# Shaping a nanobody against a RelE/ParE family toxin

The target is a type II toxin-antitoxin system RelE/ParE family toxin from Pseudomonadota: MTLEPVSGAAKRAFDKLPKDAKEDFAKALQDVMNGRTPSMDFNPLNDLGKGIKGVIELKINGSPAYRTVYVAKFNNKVYLLHAFTKTTNGVDKQAMSVVVKRYKEIPK

The starting binder is a 113-residue nanobody: EVQLVESGGGVVQPGGSLRLSCVASRITDDIYFIAWYRQTPGNQRDWLATITRRGITYYADSVKGRFTVSRDNAKNTVYLQMNSLRPEDTALYYCRDMLTFYWGQGTLVTVSS

Here is the predicted structure of the unmutated complex.
Amino acid sequence: MTLEPVSGAAKRAFDKLPKDAKEDFAKALQDVMNGRTPSMDFNPLNDLGKGIKGVIELKINGSPAYRTVYVAKFNNKVYLLHAFTKTTNGVDKQAMSVVVKRYKEIPK
Amino acid sequence: EVQLVESGGGVVQPGGSLRLSCVASRITDDIYFIAWYRQTPGNQRDWLATITRRGITYYADSVKGRFTVSRDNAKNTVYLQMNSLRPEDTALYYCRDMLTFYWGQGTLVTVSS
Repeated sequence: MTLEPVSGAAKRAFDKLPKDAKEDFAKALQDVMNGRTPSMDFNPLNDLGKGIKGVIELKINGSPAYRTVYVAKFNNKVYLLHAFTKTTNGVDKQAMSVVVKRYKEIPK
Repeated sequence: EVQLVESGGGVVQPGGSLRLSCVASRITDDIYFIAWYRQTPGNQRDWLATITRRGITYYADSVKGRFTVSRDNAKNTVYLQMNSLRPEDTALYYCRDMLTFYWGQGTLVTVSS
């Protein structure tokens, strides 16, 4: 499988993460490209709306905490949808709105 | 922005070997997390092998045992050693920085008698 940011905006969101966070996420995404479960904490995002499935949030916990969101096996690709610094307790509604928008941008 | 350059492609007979190289265009850019891909006309780019910052390696099943990815930190260069080459290995070969998602421009490998 090939890893692709779904858009320039998704790429820029990932680029803003600190270097160490990007390396940890890239290693986990390499596991996903190998058809394996990510080797870090993750959360399936199942409540994003009708027709949205297979979305996974990778998690770096701590202060600060970071997230990277992807979907796999769509057109034999891993699509990077979003990345962000987690500043909220509980669901980050703005980040989830971005994920839903970018899911709809995946080439059909 | 890291710009990558592949080299070492060429024409080789079946059963032959080639070593591809991937370097950063700028001597001050380090290339730590590099993947190799290949592409045939009309197809998507296929992942082949990856080397991480710590030197951990990953291989696609299609090339495991024939291809070896490695890094020479002194030369800031990543290599793909390709052995026992077959006609189906004919492709344009790319390296990619997995932290920035930038591709190299590609180096052509042709395996034919």

The site combines a helical face of the toxin, including K22, E23, A26, K27 and Q30, with its N-terminal strand. The starting binder sets CDR1 and CDR2 against the helix, while CDR3 covers a hydrophobic patch formed by target L3, P5, F14 and L80. The structures and binding effects described here are plausible, but all are computed, not measured.

Each step makes substitutions in the incumbent, the best binder so far.

## CDR2 and CDR3 across the helix and strand

What is the expected affinity change for the I56N variant?

None to speak of. In CDR2, isoleucine only grazes target K27, and the polar asparagine does the same. Binder Y58 gains a hydrogen bond to that lysine without evident benefit, and the starting design stays.

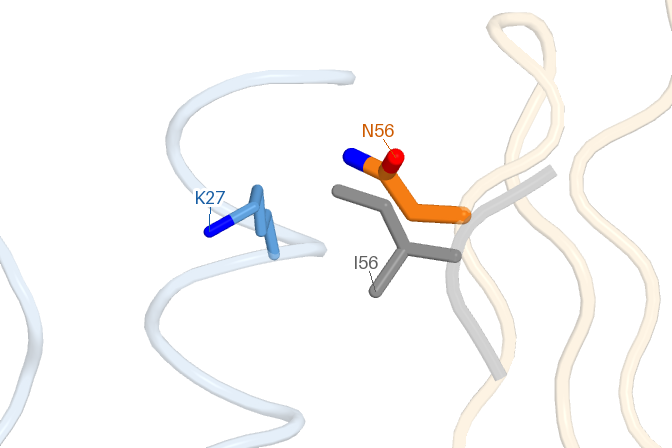
I56N beside target K27, with the old side chain in gray, the new one in orange and the target in blue. In every panel, a dashed line is a polar contact in that particular model; the text follows the consensus of the predictions, so the two can differ.

True or false: with F33I, L99P and F101D, the binder is predicted to bind less well than the incumbent?

True, far less well. Originally, binder F33 rests on target A26 and K27, binder L99 on target K22 and E23, and binder F101 on the hydrophobic patch. The variant cannot be placed reliably, so its contacts are unknown. A charged aspartate would probably suit that patch poorly, but any of the substitutions could contribute.

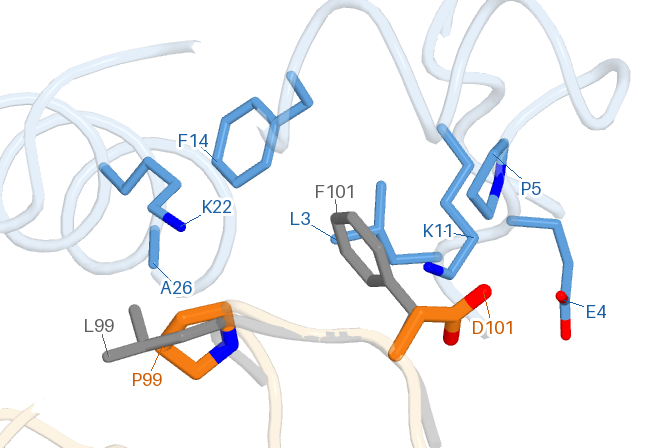
F101D and L99P laid onto the earlier pose, near target L3, P5, F14 and K22.

I need a binder at least as good as the incumbent. Does T52S with I56N clear that bar?

Yes, it is predicted to roughly match it, though not to displace it. Neither threonine nor serine at CDR2 position 52 keeps a lasting contact, and position 56 still just brushes target K27.

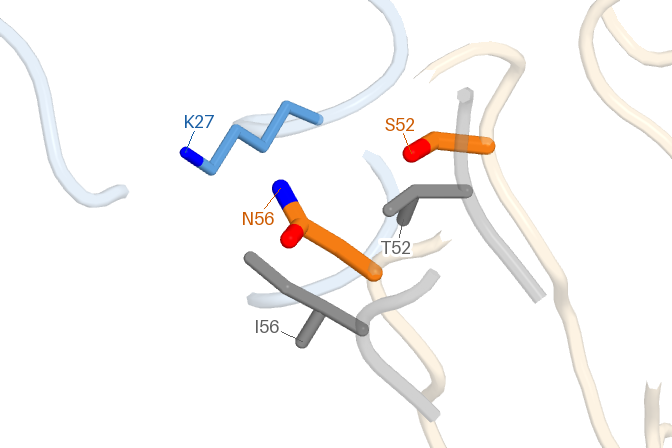
I56N and T52S, shown with target K27.

Do T52S, T100S and F101V make the binder stick better to the target?

Yes, predicted binding improves, and this becomes the incumbent. The binder shifts, and its S52 now hydrogen-bonds to target E23. In CDR3, the smaller V101 keeps only target P5 from the patch, while position 100 trades a faint contact with target K11 for faint ones with L3 and P5. Binder F33 moves from target K27 toward E23. Trimming CDR3 may let the binder settle differently, though no substitution can be credited alone.

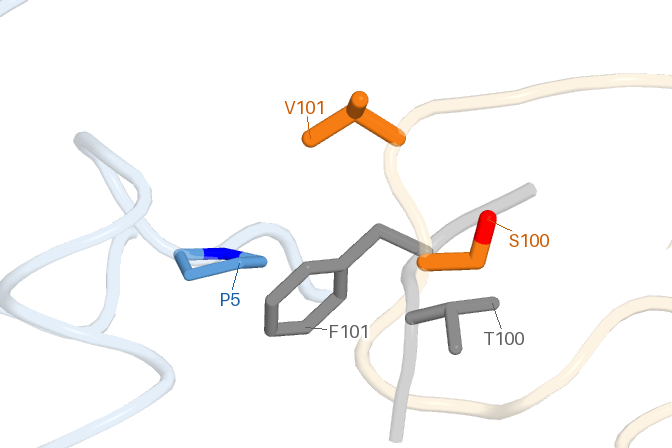
F101V and T100S near target P5, with the earlier binder laid onto the variant's pose.

## CDR2 along the helix

What affinity change is expected from T50G?

A decrease. The binder's threonine lies against target Q30 and hydrogen-bonds to it, whereas glycine, lacking a side chain, hardly reaches it. Losing that small polar anchor is the likely cost, despite new contacts elsewhere.

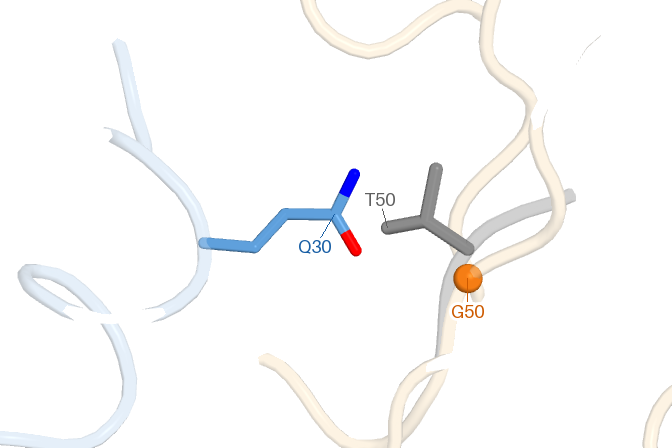
T50G beside target Q30.

True or false: I56E leaves the binder with weaker predicted binding than the incumbent?

True. Isoleucine here skims target E23. Glutamate forms a salt bridge with target K27, but also brings a negative charge close to E23, and the repulsion may outweigh the gain. The binder's framework also loses contacts with target M1 and N76.

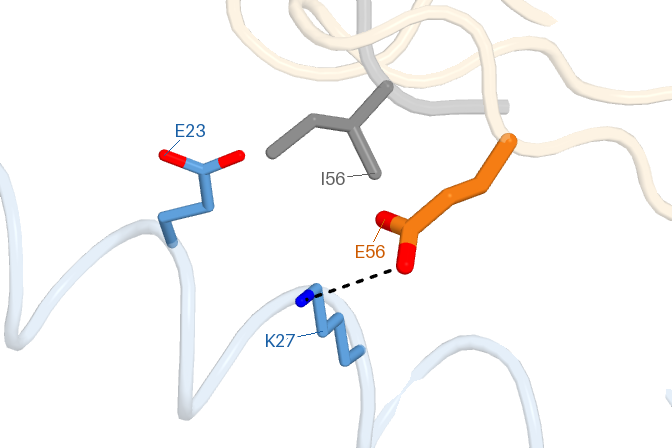
I56E with target E23 and K27.

Does I56N, made in the present incumbent, at least equal it?

Yes, it surpasses it in predicted binding and is carried forward. Asparagine turns a glancing contact with target E23 into a hydrogen bond, without adding negative charge. Binder Y32 also gains a hydrogen bond to E23, and binder Y37 and D46 to the target's strand backbone. The same substitution made no difference earlier, probably because position 56 lay by target K27 until the binder shifted.

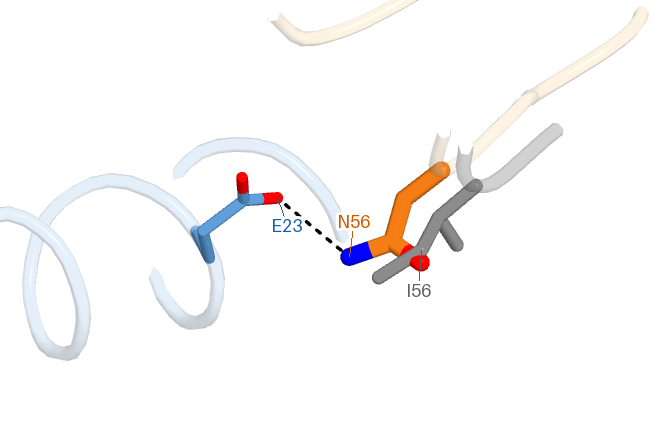
I56N beside target E23.

I am comparing designs: do R54K, Y58M and Y59L tighten the binder's hold?

No, modelled binding stays roughly level, and they are not kept. Lysine at 54 preserves the salt bridge to target D20 but gives up packing on K19 and E23. Methionine at 58 covers target K27 and Q30 as tyrosine does, and adds A26. Position 59 still bonds to target N34 through its backbone.

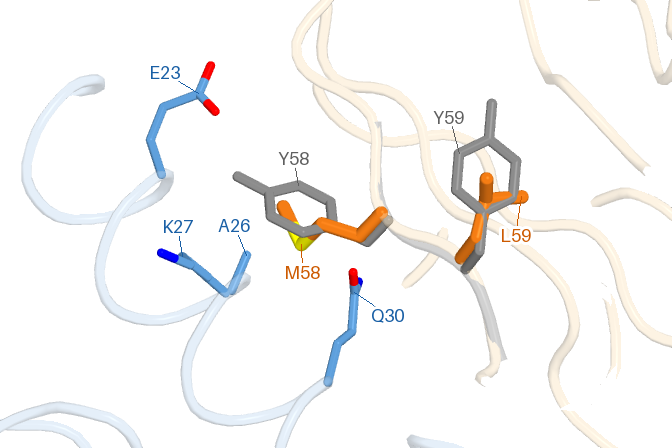
Y58M and Y59L with target E23, A26, K27 and Q30.

## The loops around the helix and hydrophobic patch

How is affinity expected to change with Y32R and R96I?

It drops sharply. In CDR1, Y32 lies on target K19 and E23 and hydrogen-bonds to the latter; arginine packs against target K19 and K22, putting like charges together. In CDR3, isoleucine cannot make R96's hydrogen bond to the backbone of target L3, and framework contacts with target M1 and T2 also go. Either substitution could be costly.

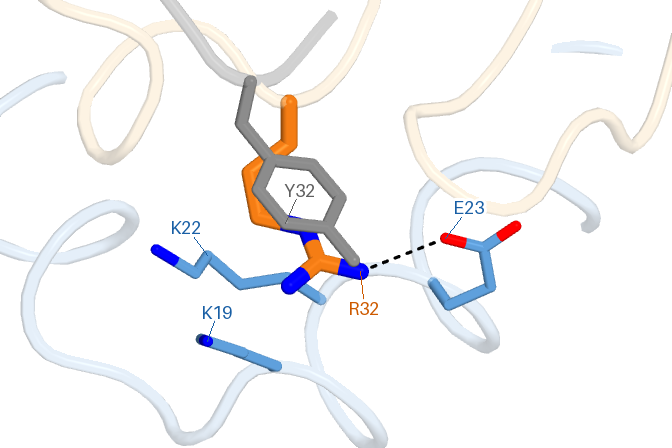
Y32R with target K19, K22 and E23.

True or false: with N56T and L99G, the binder is expected to fall behind the incumbent?

True, by a wide margin. Threonine loses the asparagine's hydrogen bond to target E23. Binder L99 by now nestles among target L3, K11, F14 and L80, while glycine merely skirts P5 and K11. Uncovering that largely hydrophobic surface plausibly matters, although its effect cannot be separated from the lost bond.

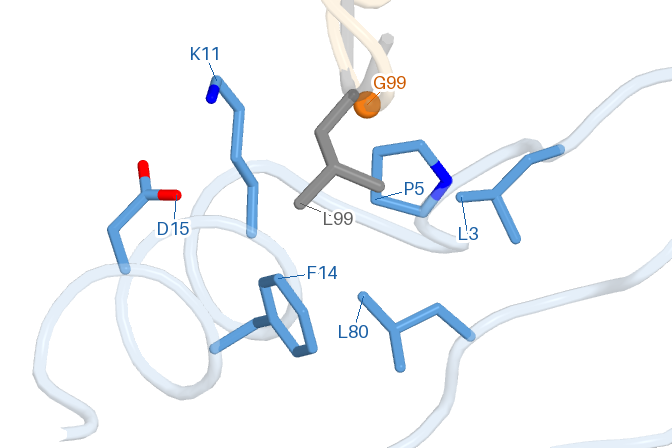
L99G among target L3, P5, K11, F14, D15 and L80.

If matching the incumbent is the bar, does a variant with F33I, Y58L and D97Q clear it?

No, it is predicted to fall far short. Binder F33 sits against target K22, E23 and A26, which isoleucine scarcely reaches. Leucine at 58 keeps target Q30 but loses K27, and neutral glutamine at 97 gives up a salt bridge to target K11. Each substitution removes something, so the cost may be shared.

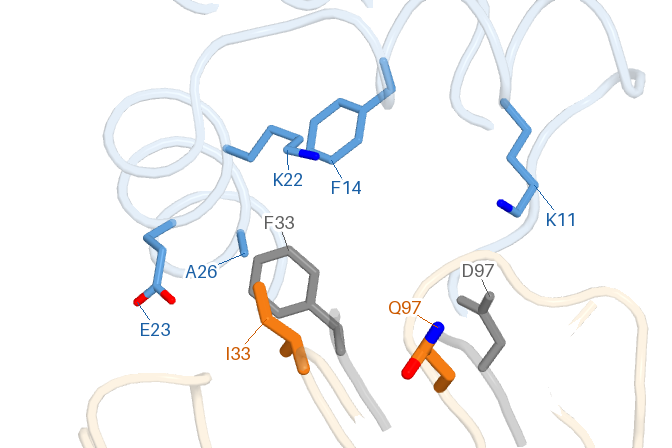
F33I and D97Q with target K11, F14, K22, E23 and A26.

Would R96V with S100W help the binder stick?

No, predicted binding becomes much worse. Serine at 100 only grazes target P5, while tryptophan spreads over P5, K11, F14 and L80. But valine at 96 loses the backbone bond to target L3, the binder shifts, and its Y32 leaves target E23. Extra hydrophobic contact apparently does not make up for these disruptions.

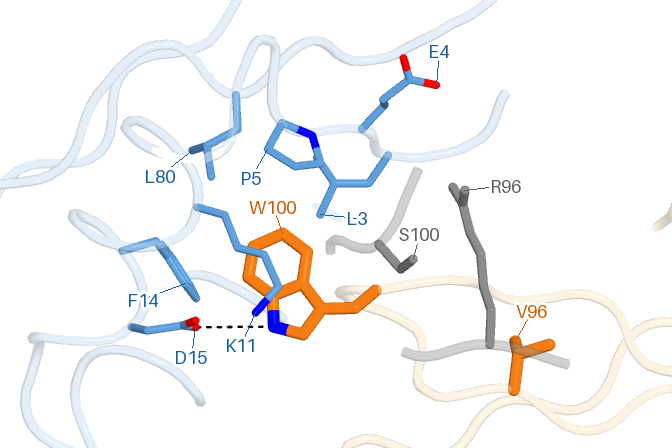
S100W and R96V near target L3, E4, P5, K11, F14 and L80.

What is the expected effect of F33Y on affinity?

A large decrease. Tyrosine adds just a hydroxyl, yet the ring leaves target K22 and E23 to lie on A26 and K27. Binder Y32, Y37 and D46 lose hydrogen bonds to the target. The hydroxyl may not fit where phenylalanine meets the helix, disturbing contacts well beyond it.

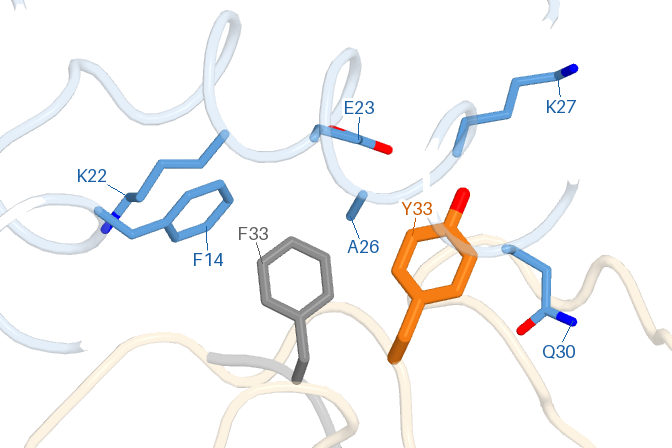
F33Y with target F14, K22, E23, A26, K27 and Q30.

## The rim of the interface

True or false: Y59L alone weakens predicted binding?

False; it is expected to bind about as well, and the incumbent stays. This CDR2 position hydrogen-bonds to target N34 through its backbone, which leucine supplies just as tyrosine does. That probably explains the tolerance.

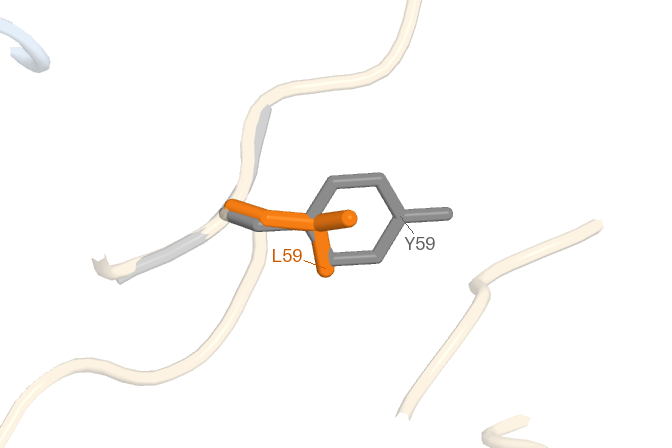
Y59L, with no target residue near enough to be drawn.

I want to give up no affinity. Does I31S with R53K meet that standard?

Yes, it exceeds it in the prediction and becomes the incumbent. Position 31 in CDR1 has no stable target contact before or after. Binder R53 sits near the like-charged target K19, whereas lysine stays clear of the target, and binder M98 gains packing on target F14. Relief of repulsion is a reasonable guess, but neither substitution is tested alone.

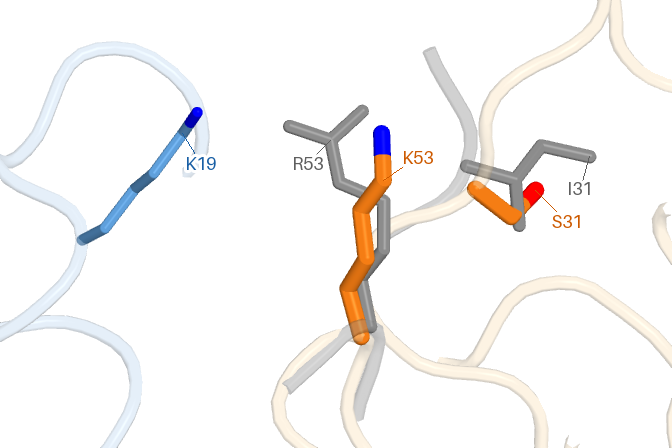
R53K and I31S, shown with target K19.

## CDR1 against the helix

Do F33L and R54K give the binder a better grip?

No, computed binding is far weaker. Leucine only brushes target K22 and A26 and loses E23, all of which phenylalanine packs against. Lysine at 54 keeps the salt bridge to target D20 but not arginine's packing. Since R54K appears in an earlier, neutral combination, the missing ring is the likelier cause.

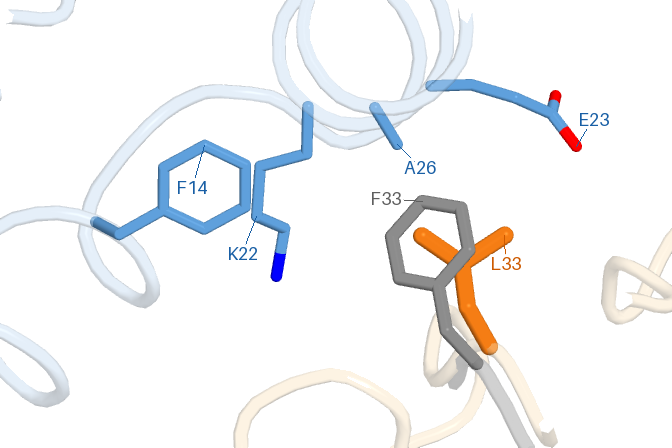
F33L with target F14, K22, E23 and A26.

What affinity change is predicted for F33L with V101P?

A steep decrease. Proline in CDR3 rests on target P5 just as valine does, while leucine at 33 retains only target A26. Hydrogen bonds from binder Y37 and W47 to the target disappear. Suspicion again falls on F33L, though proline could also constrain the loop unfavorably.

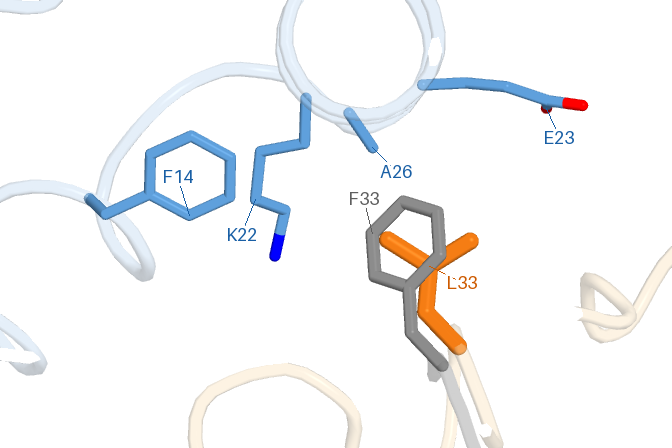
F33L in this variant, near target F14, K22, E23 and A26.

True or false: with Y32L, F33W and R96T, the binder is no longer expected to match the incumbent?

True; its predicted binding is much poorer. Tryptophan hydrogen-bonds to target E23 and extends to K27 and Q30, but leaves K22. Leucine at 32 loses target K19 and E23, and threonine at 96 loses both the bond to target L3 and a salt bridge to E4. The binder shifts and sheds framework bonds to target M1 and N76. The larger ring may drive that shift or simply fail to offset the other losses.

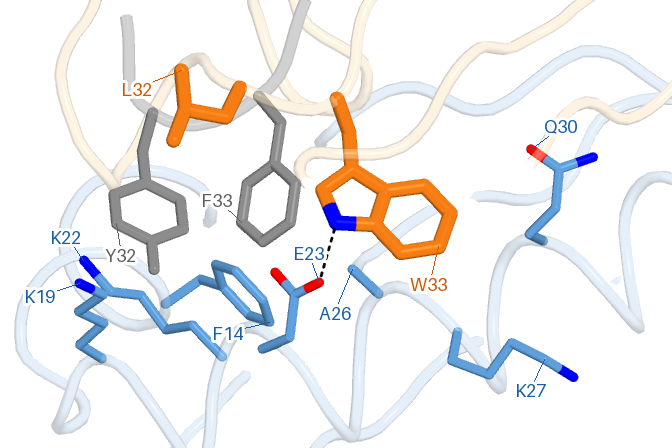
F33W and Y32L near target K19, K22, E23, A26, K27 and Q30.

## The whole interface

The best design carries I31S, T52S, R53K, I56N, T100S and F101V. Its interface is modelled with confidence, and it is predicted to bind far better than the start.

Its sequence is: EVQLVESGGGVVQPGGSLRLSCVASRITDDSYFIAWYRQTPGNQRDWLATISKRGNTYYADSVKGRFTVSRDNAKNTVYLQMNSLRPEDTALYYCRDMLSVYWGQGTLVTVSS

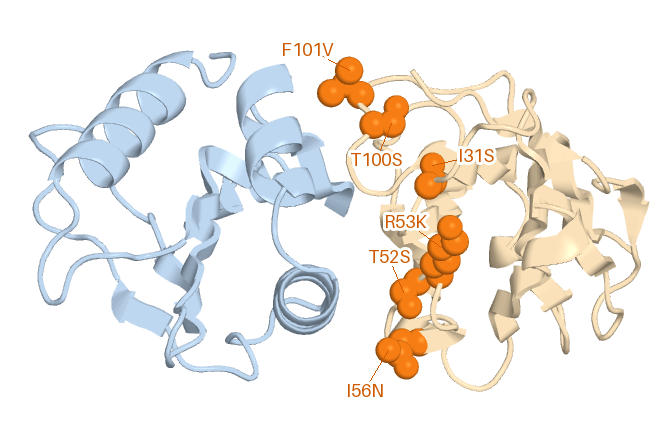
The final complex, with the target in pale blue, the binder in pale orange and side chains that differ from the start as orange spheres.

Along the target's helix, the predictions favor phenylalanine at binder position 33. Tyrosine alone is very costly, and every combination containing isoleucine, leucine or tryptophan there also fares badly. They favor neutral hydrogen-bond donors around target E23, supplied by binder Y32, S52 and N56, along with binder T50 against target Q30. A positive side chain at binder position 54 pairs with target D20.

At the patch and strand, the favored design places hydrophobic M98 and L99 on the target, with a compact V101 alongside. Binder R96 holds the backbone of target L3 and the charge of E4, while the framework secures target M1 and T2. Binder position 59, which acts through its backbone, accepts tyrosine or leucine.

The predictions argue against negative charge beside target E23 and against glycine at binder position 50. Less directly, since these substitutions come in combinations, they discourage positive charge crowding target K19, glycine at binder position 99 and replacement of binder R96.